# Designing a minibinder against thioredoxin

How can a small protein grip a surface that is both greasy and charged? This site on thioredoxin from a Clostridiales bacterium places a tryptophan and several aliphatic side chains among acidic residues and arginines. A binder has to cover the nonpolar parts without leaving charges stranded.

Target sequence: MLKHLEREDNLGEIKKGKKVLVDYFATWCMPCKMLSPILEEVAEADKEVTIVKVDIDEFEQEAVMAGIRSVPTLVYYKDGKEAKRVSGVHTKEEILEIINKY

Starting binder, 94 residues: GEEELRREARRVVKELNERLSRYLQKGGELTEEEFDEAHREVLEFLREKGLSVDKVEVLYRRMKERIKEKGGPYEPFFQYVLIVKILIREEILQ

Predicted complex (target, then binder):
């Protein structure tokens, strides 16, 4: 499943899921626009992962607390623990490798 | 009410983001001079909105000190912009 974080959501609780990939992005970020359709493909290929897109201009505090220093940044959480983070555009295969290996 | 203040804070932050987007889009090509220029635009923006500049001046000096540690101005600038937006929201919502 892939969703955008909303104000009603609790990102901290979402991160506790079994298999969670968080995409920190911004609407002014061209590489973020390139990554977006790739994440849709990842969500189709892996039905167990929850992908949450976080707009850093709506959720600045969450981005700061996560230590985000650039966009896009993908952070993978397995069983509630951060397992891997990468920045920049990645291929579907690279992302699938991350969420299936860690 | 509180919800109207949240909408106002969101509008102000969005307007600032639009003014700064050209700097944020430079990524690793951002120069320290461009960081300094963007900071001056932030100060002008805050004064236009009747918002405090004191905490942003302290933040700016702190982020400038981190430029060598981070290998360039972009990551300090990125963090600077995020924290400026947090400070704006806090002031409007207080």
């Amino acid at each position: 499943m892939l969703k955008h974080l909303e104000r009603e959501d609790n990102l901290g609780e979402i991160k506790k899921g079994k298999k969670v990939l968080v995409d920190y992005f911004a609407t002014w970020c061209m590489p973020c626009k390139m990554l977006s359709p790739i994440l849709e493909e990842v969500a189709e290929a892996d039905k167990e992962v929850t992908i949450v897109k976080v707009d850093i201009d709506e959720f600045e505090q969450e981005a700061v607390m996560a230590g985000i220093r650039s966009v896009p940044t993908l952070v993978y959480y397995k069983d509630g623990k951060e397992a891997k983070r990468v920045s920049g555009v990645h291929t579907k295969e690279e992302i699938l490798e991350i969420i299936n290996k860690y | 009410g509180e919800e109207e203040l949240r909408r106002e804070a969101r509008r102000v932050v969005k307007e600032l983001n639009e003014r700064l987007s050209r700097y944020l889009q430079k990524g690793g090509e951002l120069t320290e001079e461009e960081f300094d220029e963007a900071h001056r635009e932030v100060l002008e923006f805050l004064r236009e909105k009747g918002l405090s500049v004191d905490k942003v001046e302290v933040l700016y000096r702190r982020m400038k000190e981190r430029i060598k540690e981070k290998g360039g101005p972009y990551e300090p600038f990125f963090q600077y912009v995020l924290i400026v937006k947090i400070l704006i929201r806090e002031e409007i919502l207080q």

All structures and binding outcomes here are computed predictions, with no experimental affinity data behind them. Each design edits the binder and is compared with the baseline, the best design so far.

## The aromatic contacts and helix 1

Claim: p.Phe78His makes a better binder than the baseline. Agree or disagree?

Result: Disagree; it is predicted to bind far worse. On binder helix 4, Phe78 nestles among target Trp28, Ile56, Ile68, Arg69, Ser70 and Val71. With histidine there, the binder cannot be placed reliably. A smaller, more polar ring probably suits this largely nonpolar pocket poorly.

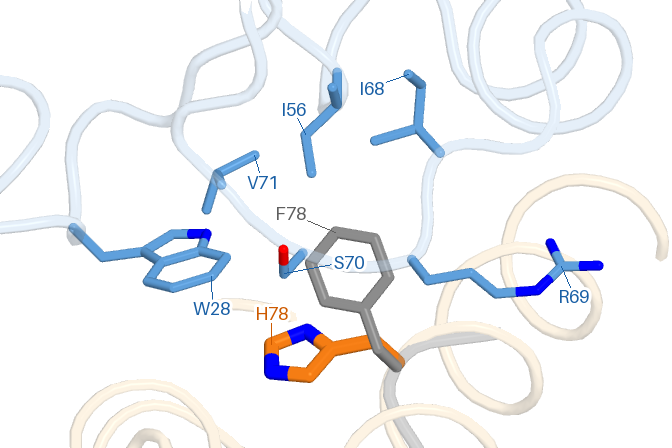
p.Phe78His overlaid on the baseline pose beside target Trp28, Ile56 and Val71, with the old side chain gray, the new one orange and target residues blue. Only one of the repeated predictions is pictured each time, with dashes for its possible hydrogen bonds; the description keeps to bonds found in a majority of the models.

Is p.Arg10Ser/p.Leu24Tyr worth pursuing for binding?

Result: No, predicted binding is worse. On binder helix 1, Ser10 gives up arginine's salt bridge to target Glu58. Tyr24 still rests against target Trp28, but binder Gln25 loses its hydrogen bond to that residue's backbone. Either edit could be responsible.

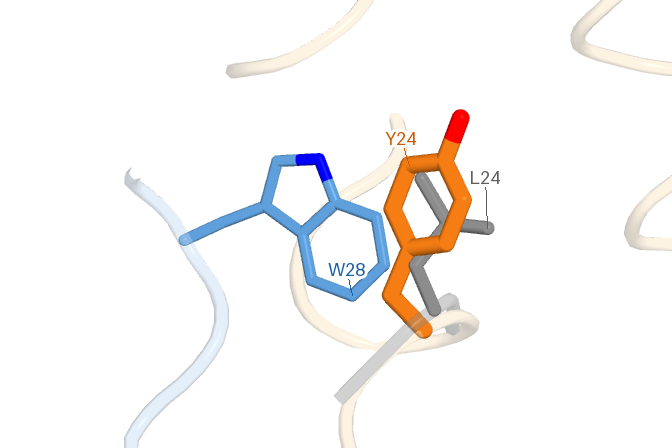
p.Leu24Tyr beside target Trp28.

Is p.Val13Ile likely to harm binding?

Result: No, it is predicted to help, and it becomes the baseline. Binder Val13 only grazes target Asp57 and Glu60, whereas isoleucine settles against Asp57. Binder Asn17 also gains contact with target Trp28. The extra carbon plausibly fills a small gap beneath helix 1.

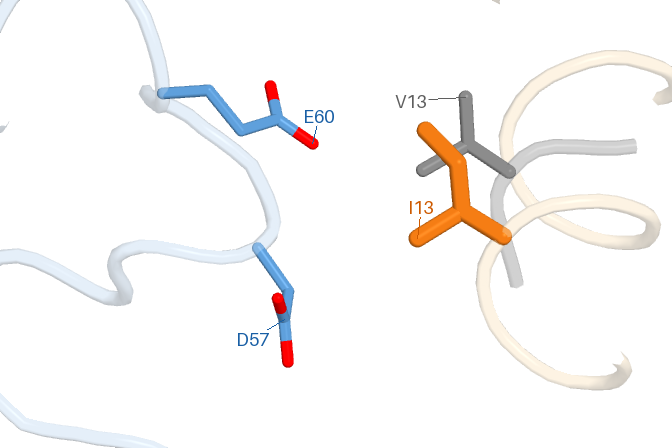
p.Val13Ile beside target Asp57 and Glu60.

## The acidic patch and its surroundings

Should you prioritize p.Ile83Leu/p.Arg89Tyr when choosing binders to make?

Result: No; predicted binding falls sharply, and no trustworthy complex emerges. In the baseline, binder Ile83 just brushes target Val64, while binder Arg89 forms a salt bridge with target Glu60 and a hydrogen bond to the backbone of target Asp57. Tyrosine cannot supply that charge, a likely cost, though the edits are not tested separately.

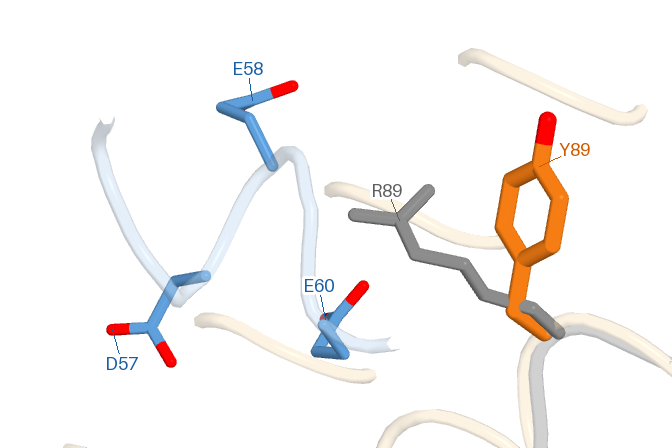
p.Arg89Tyr overlaid on the baseline pose near target Asp57, Glu58 and Glu60.

p.Arg10Lys/p.Leu59Ile/p.Met63Phe/p.Glu90Lys: keep or toss?

Result: Keep; modelled binding improves, and all four edits enter the baseline. Binder Lys10 preserves the salt bridge to target Glu58. Binder positions 59 and 63, on helix 3, make no lasting target contact before or after, and position 90 still only skims target Gln61. Binder Ile83 now meets target Val64. Swapping an acid for a base may suit this acidic surface, but the contacts single out no edit.

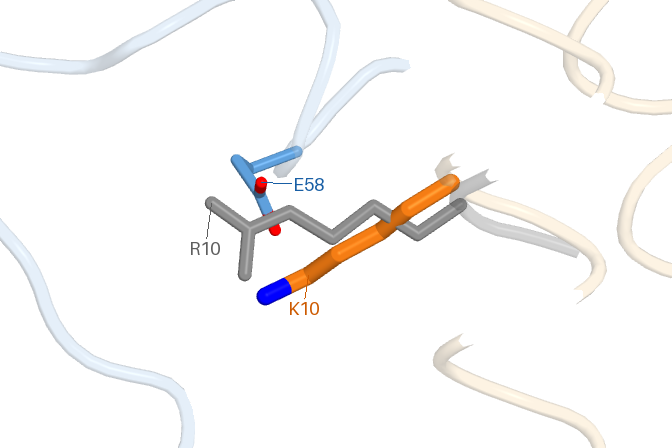
p.Arg10Lys beside target Glu58.

Could you say whether p.Ile13Val/p.Ile86Leu is likely to hurt the interaction?

Result: No, predicted binding stays about the same, so the baseline stands. Binder position 13 touches target Asp57 even as valine this time, so that contact does not strictly need isoleucine. Binder Leu86 retains target Glu60 and Gln61 but loses Val64, while binder Leu82 gains target Ala63. Small gains and losses may cancel.

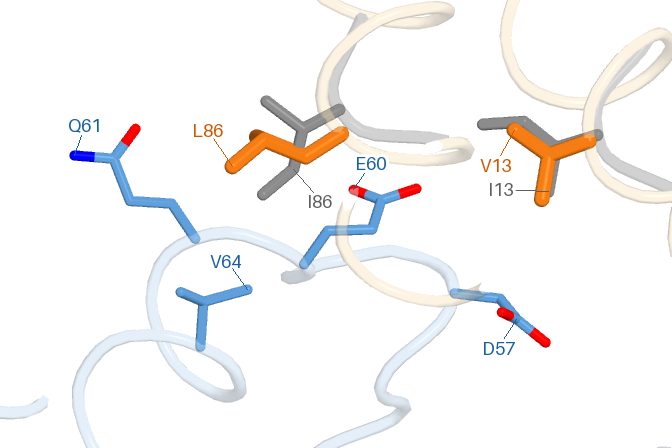
p.Ile13Val/p.Ile86Leu near target Asp57, Glu60, Gln61 and Val64.

## Helix 4 and the target's Arg69 loop

Claim: p.Phe78Pro binds better than the baseline. Agree or disagree?

Result: Disagree; the prediction is far worse. Of the pocket that binder Phe78 fills, proline reaches only target Arg69. A new hydrogen bond from binder Gln79 to the backbone of target Ile68 does not compensate. Like histidine, proline lacks the large nonpolar ring this pocket seems to favor, and it may also distort the helix.

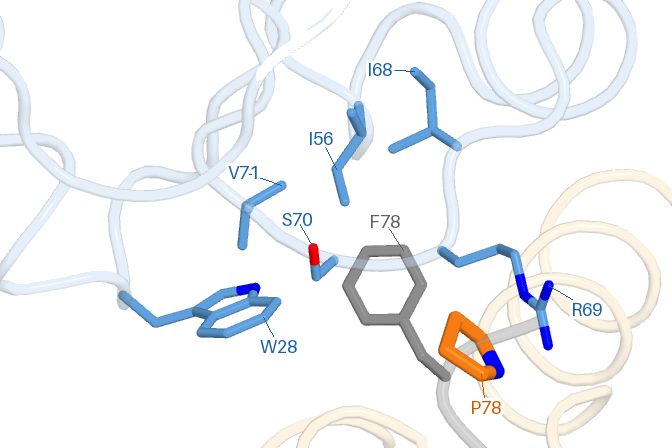
p.Phe78Pro with target Trp28, Ile56, Ile68, Arg69, Ser70 and Val71.

Does p.Lys10Arg/p.Ile13Ala/p.Tyr74Asp/p.Glu75Leu deserve pursuing?

Result: No, it is expected to bind far worse. Binder Arg10 keeps the bridge to target Glu58, and Asp74 forms a new one with target Arg69, which tyrosine hardly reached. However, binder Ala13 loses target Asp57, Leu75 retreats from target Arg69, and binder Gln79 lets go of that arginine too. The lost packing may outweigh the added charge pair.

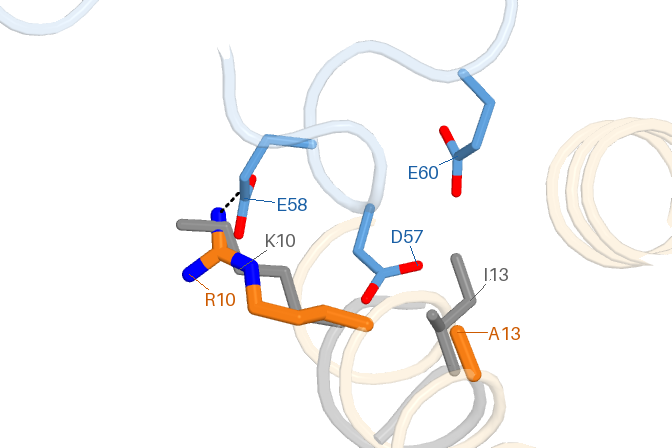
p.Lys10Arg/p.Ile13Ala near target Asp57, Glu58 and Glu60.

Is p.Glu75Tyr/p.Ile83Val likely to be harmful?

Result: Yes, modelled binding is worse. Binder Glu75 lies against target Arg69 and binder Ile83 against target Val64, and neither replacement holds its contact. Tyrosine removes a negative charge beside the arginine and valine has less reach, so either might contribute.

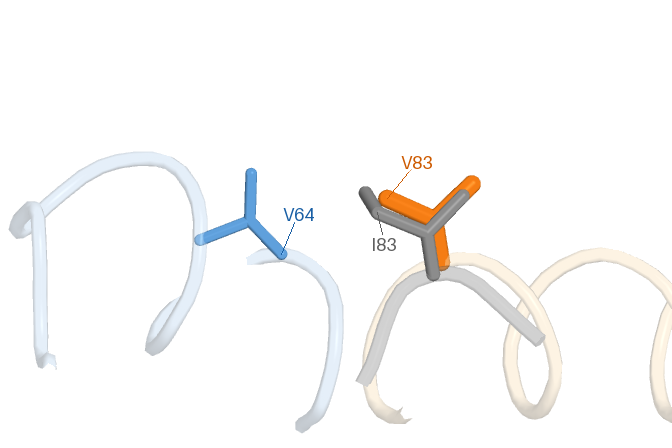
p.Ile83Val near target Val64.

## The nonpolar stretch of helix 4

Does p.Leu82Met/p.Ile83Val merit priority?

Result: No, predicted binding falls. Binder Leu82 touches target Ile56 and Val64; methionine keeps Ile56 but trades Val64 for Glu60. Binder Val83 again falls short of target Val64. Uncovering this nonpolar side chain from both positions may explain the decline.

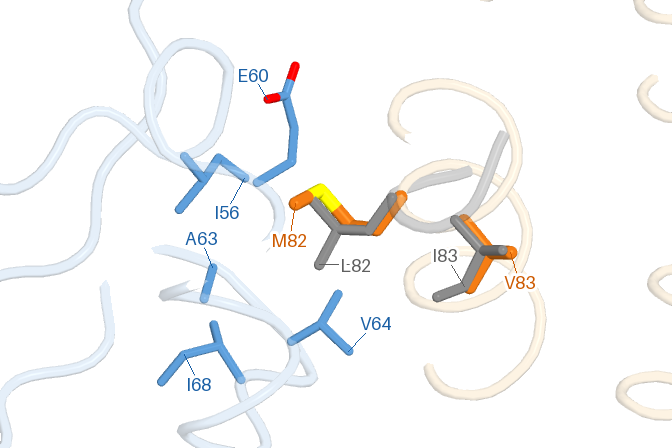
p.Leu82Met/p.Ile83Val near target Ile56, Glu60 and Val64.

Keep or toss p.Gly72Lys/p.Ile86Val?

Result: Keep; computed binding improves, and both edits join the baseline. Binder position 72, in a loop, has no persistent target contact as glycine or lysine. Binder Val86 holds target Glu60 and Gln61, and binder Leu82 gains target Ala63. Positions 83 and 86 both lose target Val64, though Leu82 still covers it. These contacts do not clearly explain the gain.

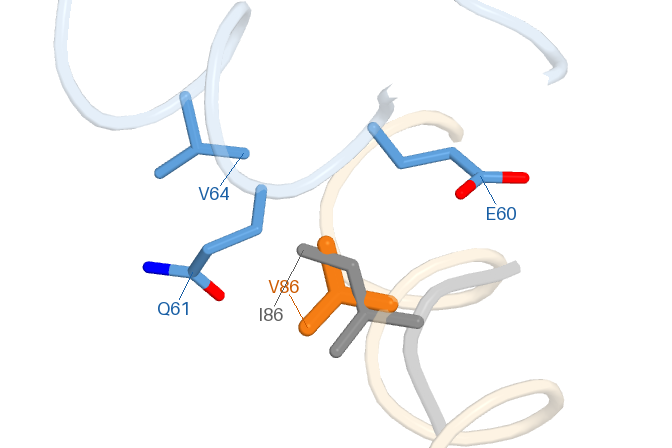
p.Ile86Val beside target Glu60, Gln61 and Val64.

Would p.Lys85Ala hurt the interaction with the target?

Result: Yes, it is predicted to hurt. Binder Lys85 lies along target Asp57 and Glu60, forming a salt bridge with Asp57; alanine keeps only the Glu60 contact. Binder Arg89 shifts its hydrogen bond from the backbone of target Asp57 to that of Glu58, and binder Asn17 slips off target Trp28. This lone edit suggests that lysine's charge and reach help organize the acidic patch.

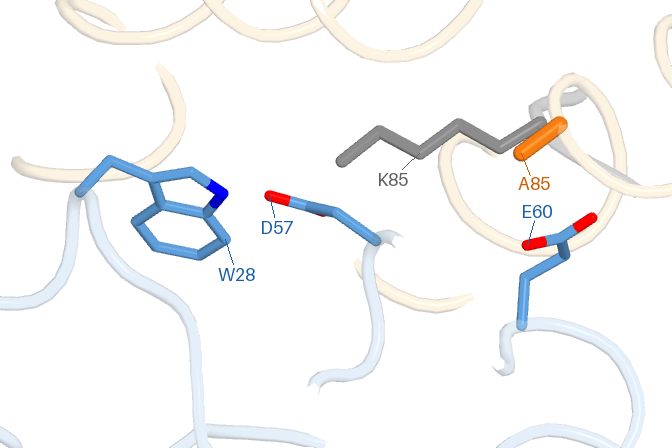
p.Lys85Ala near target Trp28, Asp57 and Glu60.

Claim: p.Leu82Arg/p.Val86Tyr improves on the baseline. Agree or disagree?

Result: Disagree; predicted binding is far worse, with no dependable docking arrangement. In the baseline, binder Leu82 fits among target Ile56, Glu60, Ala63 and Val64, and binder Val86 meets target Glu60 and Gln61. Arginine may bury a charge in mostly nonpolar surroundings, and tyrosine may crowd its neighbors.

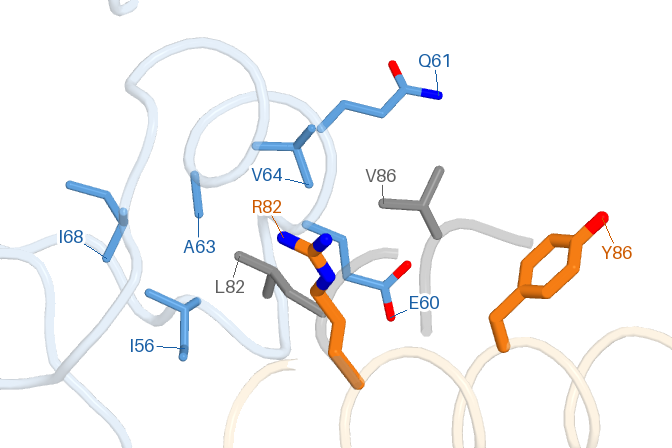
p.Leu82Arg/p.Val86Tyr near target Ile56, Glu60, Gln61 and Val64.

## Around the rim and across the helices

Is p.Glu3Phe worth pursuing?

Result: Not for binding, which is predicted to be about unchanged, so the baseline stays. Binder Glu3, early in helix 1, forms a salt bridge with target Arg7, while phenylalanine finds no stable partner. The bridge probably adds little, as is common for charge pairs exposed to water.

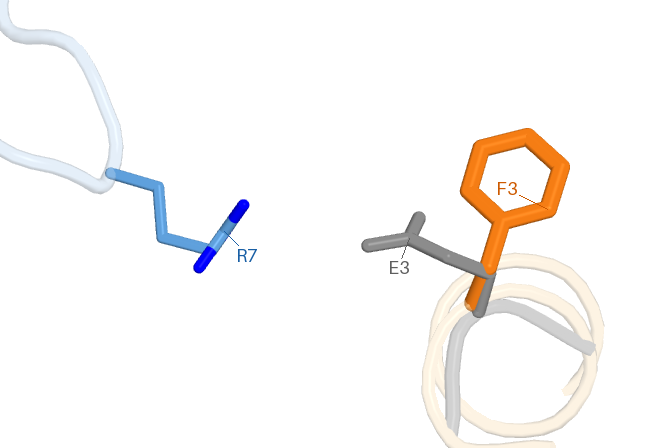
p.Glu3Phe near target Arg7.

Is p.Leu24Gln likely to harm binding?

Result: No, it is predicted to be roughly neutral and is not carried forward. Binder Gln24 leans on target Trp28 as leucine does. Elsewhere, binder Glu75 gains a salt bridge to target Arg69 and binder Phe78 loses touch with target Trp28. Position 24 apparently tolerates a polar side chain.

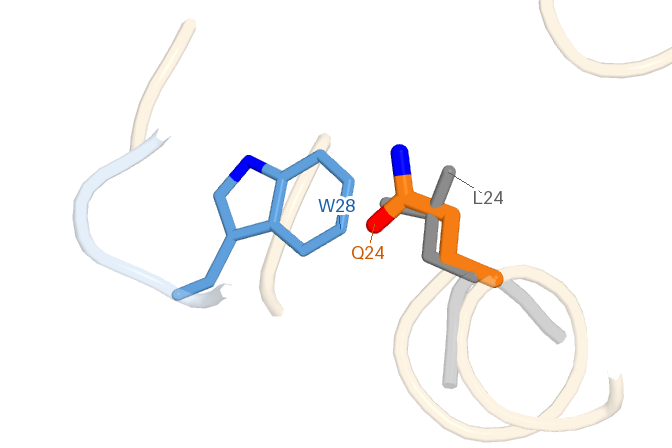
p.Leu24Gln beside target Trp28.

Should p.Asn17Gln/p.Glu75Tyr be a priority?

Result: No; expected binding drops steeply. Binder Asn17 touches target Trp28 and hydrogen-bonds to target Asp57. The longer glutamine bonds to Trp28 instead, and binder Ile13 also loses Asp57. Binder Tyr75 stays against target Arg69 this time, but without a complementary charge. Either change could matter.

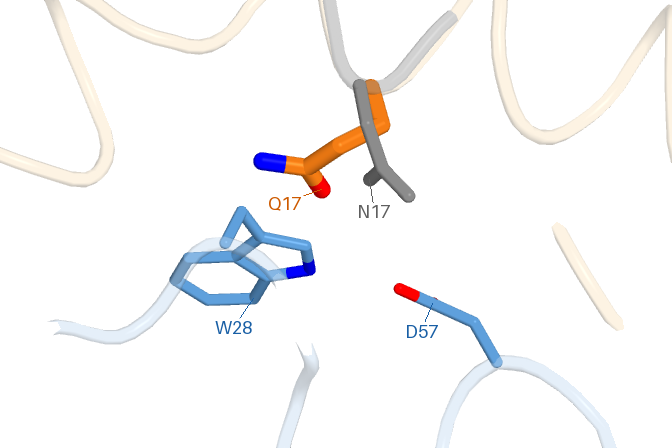
p.Asn17Gln beside target Trp28 and Asp57.

p.Glu3Val/p.Arg66Lys/p.Glu75Asp/p.Ile83Ala: keep or toss?

Result: Toss; modelled binding is much worse. Binder Val3 loses the bridge to target Arg7, though that loss was tolerated with phenylalanine. Binder position 66 remains without steady contact, and position 83 still only grazes target Val64. Binder Asp75 keeps its charge but loses target Arg69, which binder Tyr74 now touches. Length may therefore matter at position 75, but four simultaneous edits leave the cause open.

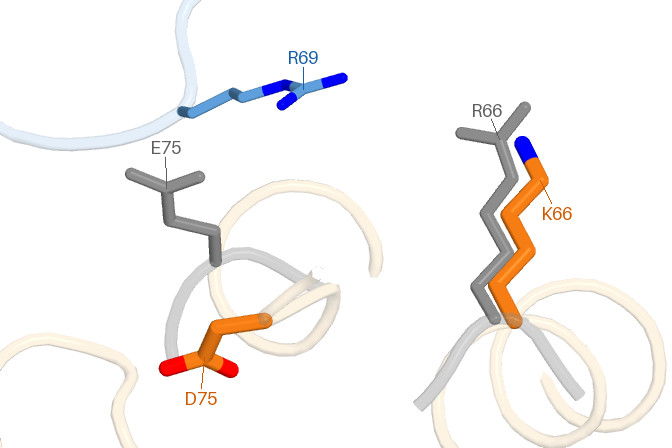
p.Arg66Lys/p.Glu75Asp near target Arg69.

Could you say whether p.Leu24Phe/p.Glu75Gln/p.Leu82Tyr/p.Ile83Arg would hurt the interaction?

Result: Yes, it is predicted to hurt badly, and no credible bound pose is found. The edits replace the binder residues facing target Trp28 (position 24), Arg69 (position 75) and the patch around Ile56 and Val64 (positions 82 and 83). Tyrosine and arginine may overfill that patch, though no single edit can be blamed.

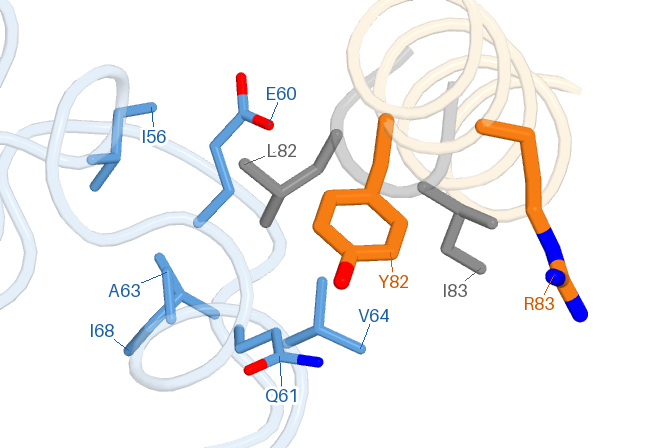
p.Leu82Tyr/p.Ile83Arg near target Ile56, Glu60, Ala63 and Val64.

## What this surface asks of a binder

The best design overall carries p.Arg10Lys/p.Val13Ile/p.Leu59Ile/p.Met63Phe/p.Gly72Lys/p.Ile86Val/p.Glu90Lys. It is predicted to bind far better than the starting binder, with a confidently modelled interface.

Final sequence: GEEELRREAKRVIKELNERLSRYLQKGGELTEEEFDEAHREVLEFLREKGLSVDKVEVIYRRFKERIKEKGKPYEPFFQYVLIVKVLIRKEILQ

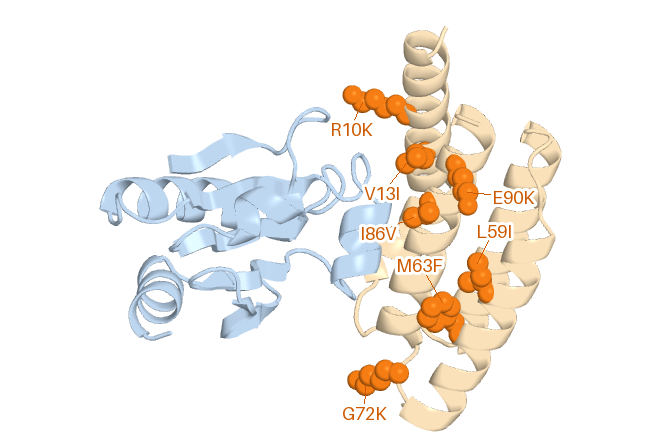
The final complex, with the target pale blue, the binder pale orange and side chains that differ from the start shown as orange spheres.

The predictions favor a nonpolar center on binder helix 4: phenylalanine at 78 for the pocket lined by target Ile56, Ile68 and Val71, leucine at 82 against target Ile56 and Val64, and an aliphatic residue such as valine at 86.

Around it, they favor positive side chains facing the target's acids: binder Lys85 for Asp57, Arg89 for Glu60, and lysine or arginine at 10 for Glu58. Binder Ile13 and Asn17 complete the contact with target Asp57. Single edits support Phe78, Lys85 and Ile13, while the rest is inferred from contacts and combined edits. Binder Glu75 and Ile83 are also prudent to retain, since every design replacing either scores as a weaker predicted binder, though always alongside other edits.

Binder positions 3 and 24 each tolerate a change in chemistry. The predictions argue against smaller or more polar residues at 78, stripping the positive charges that face the acidic patch, and crowding positions 82 and 86 with bulky or charged side chains.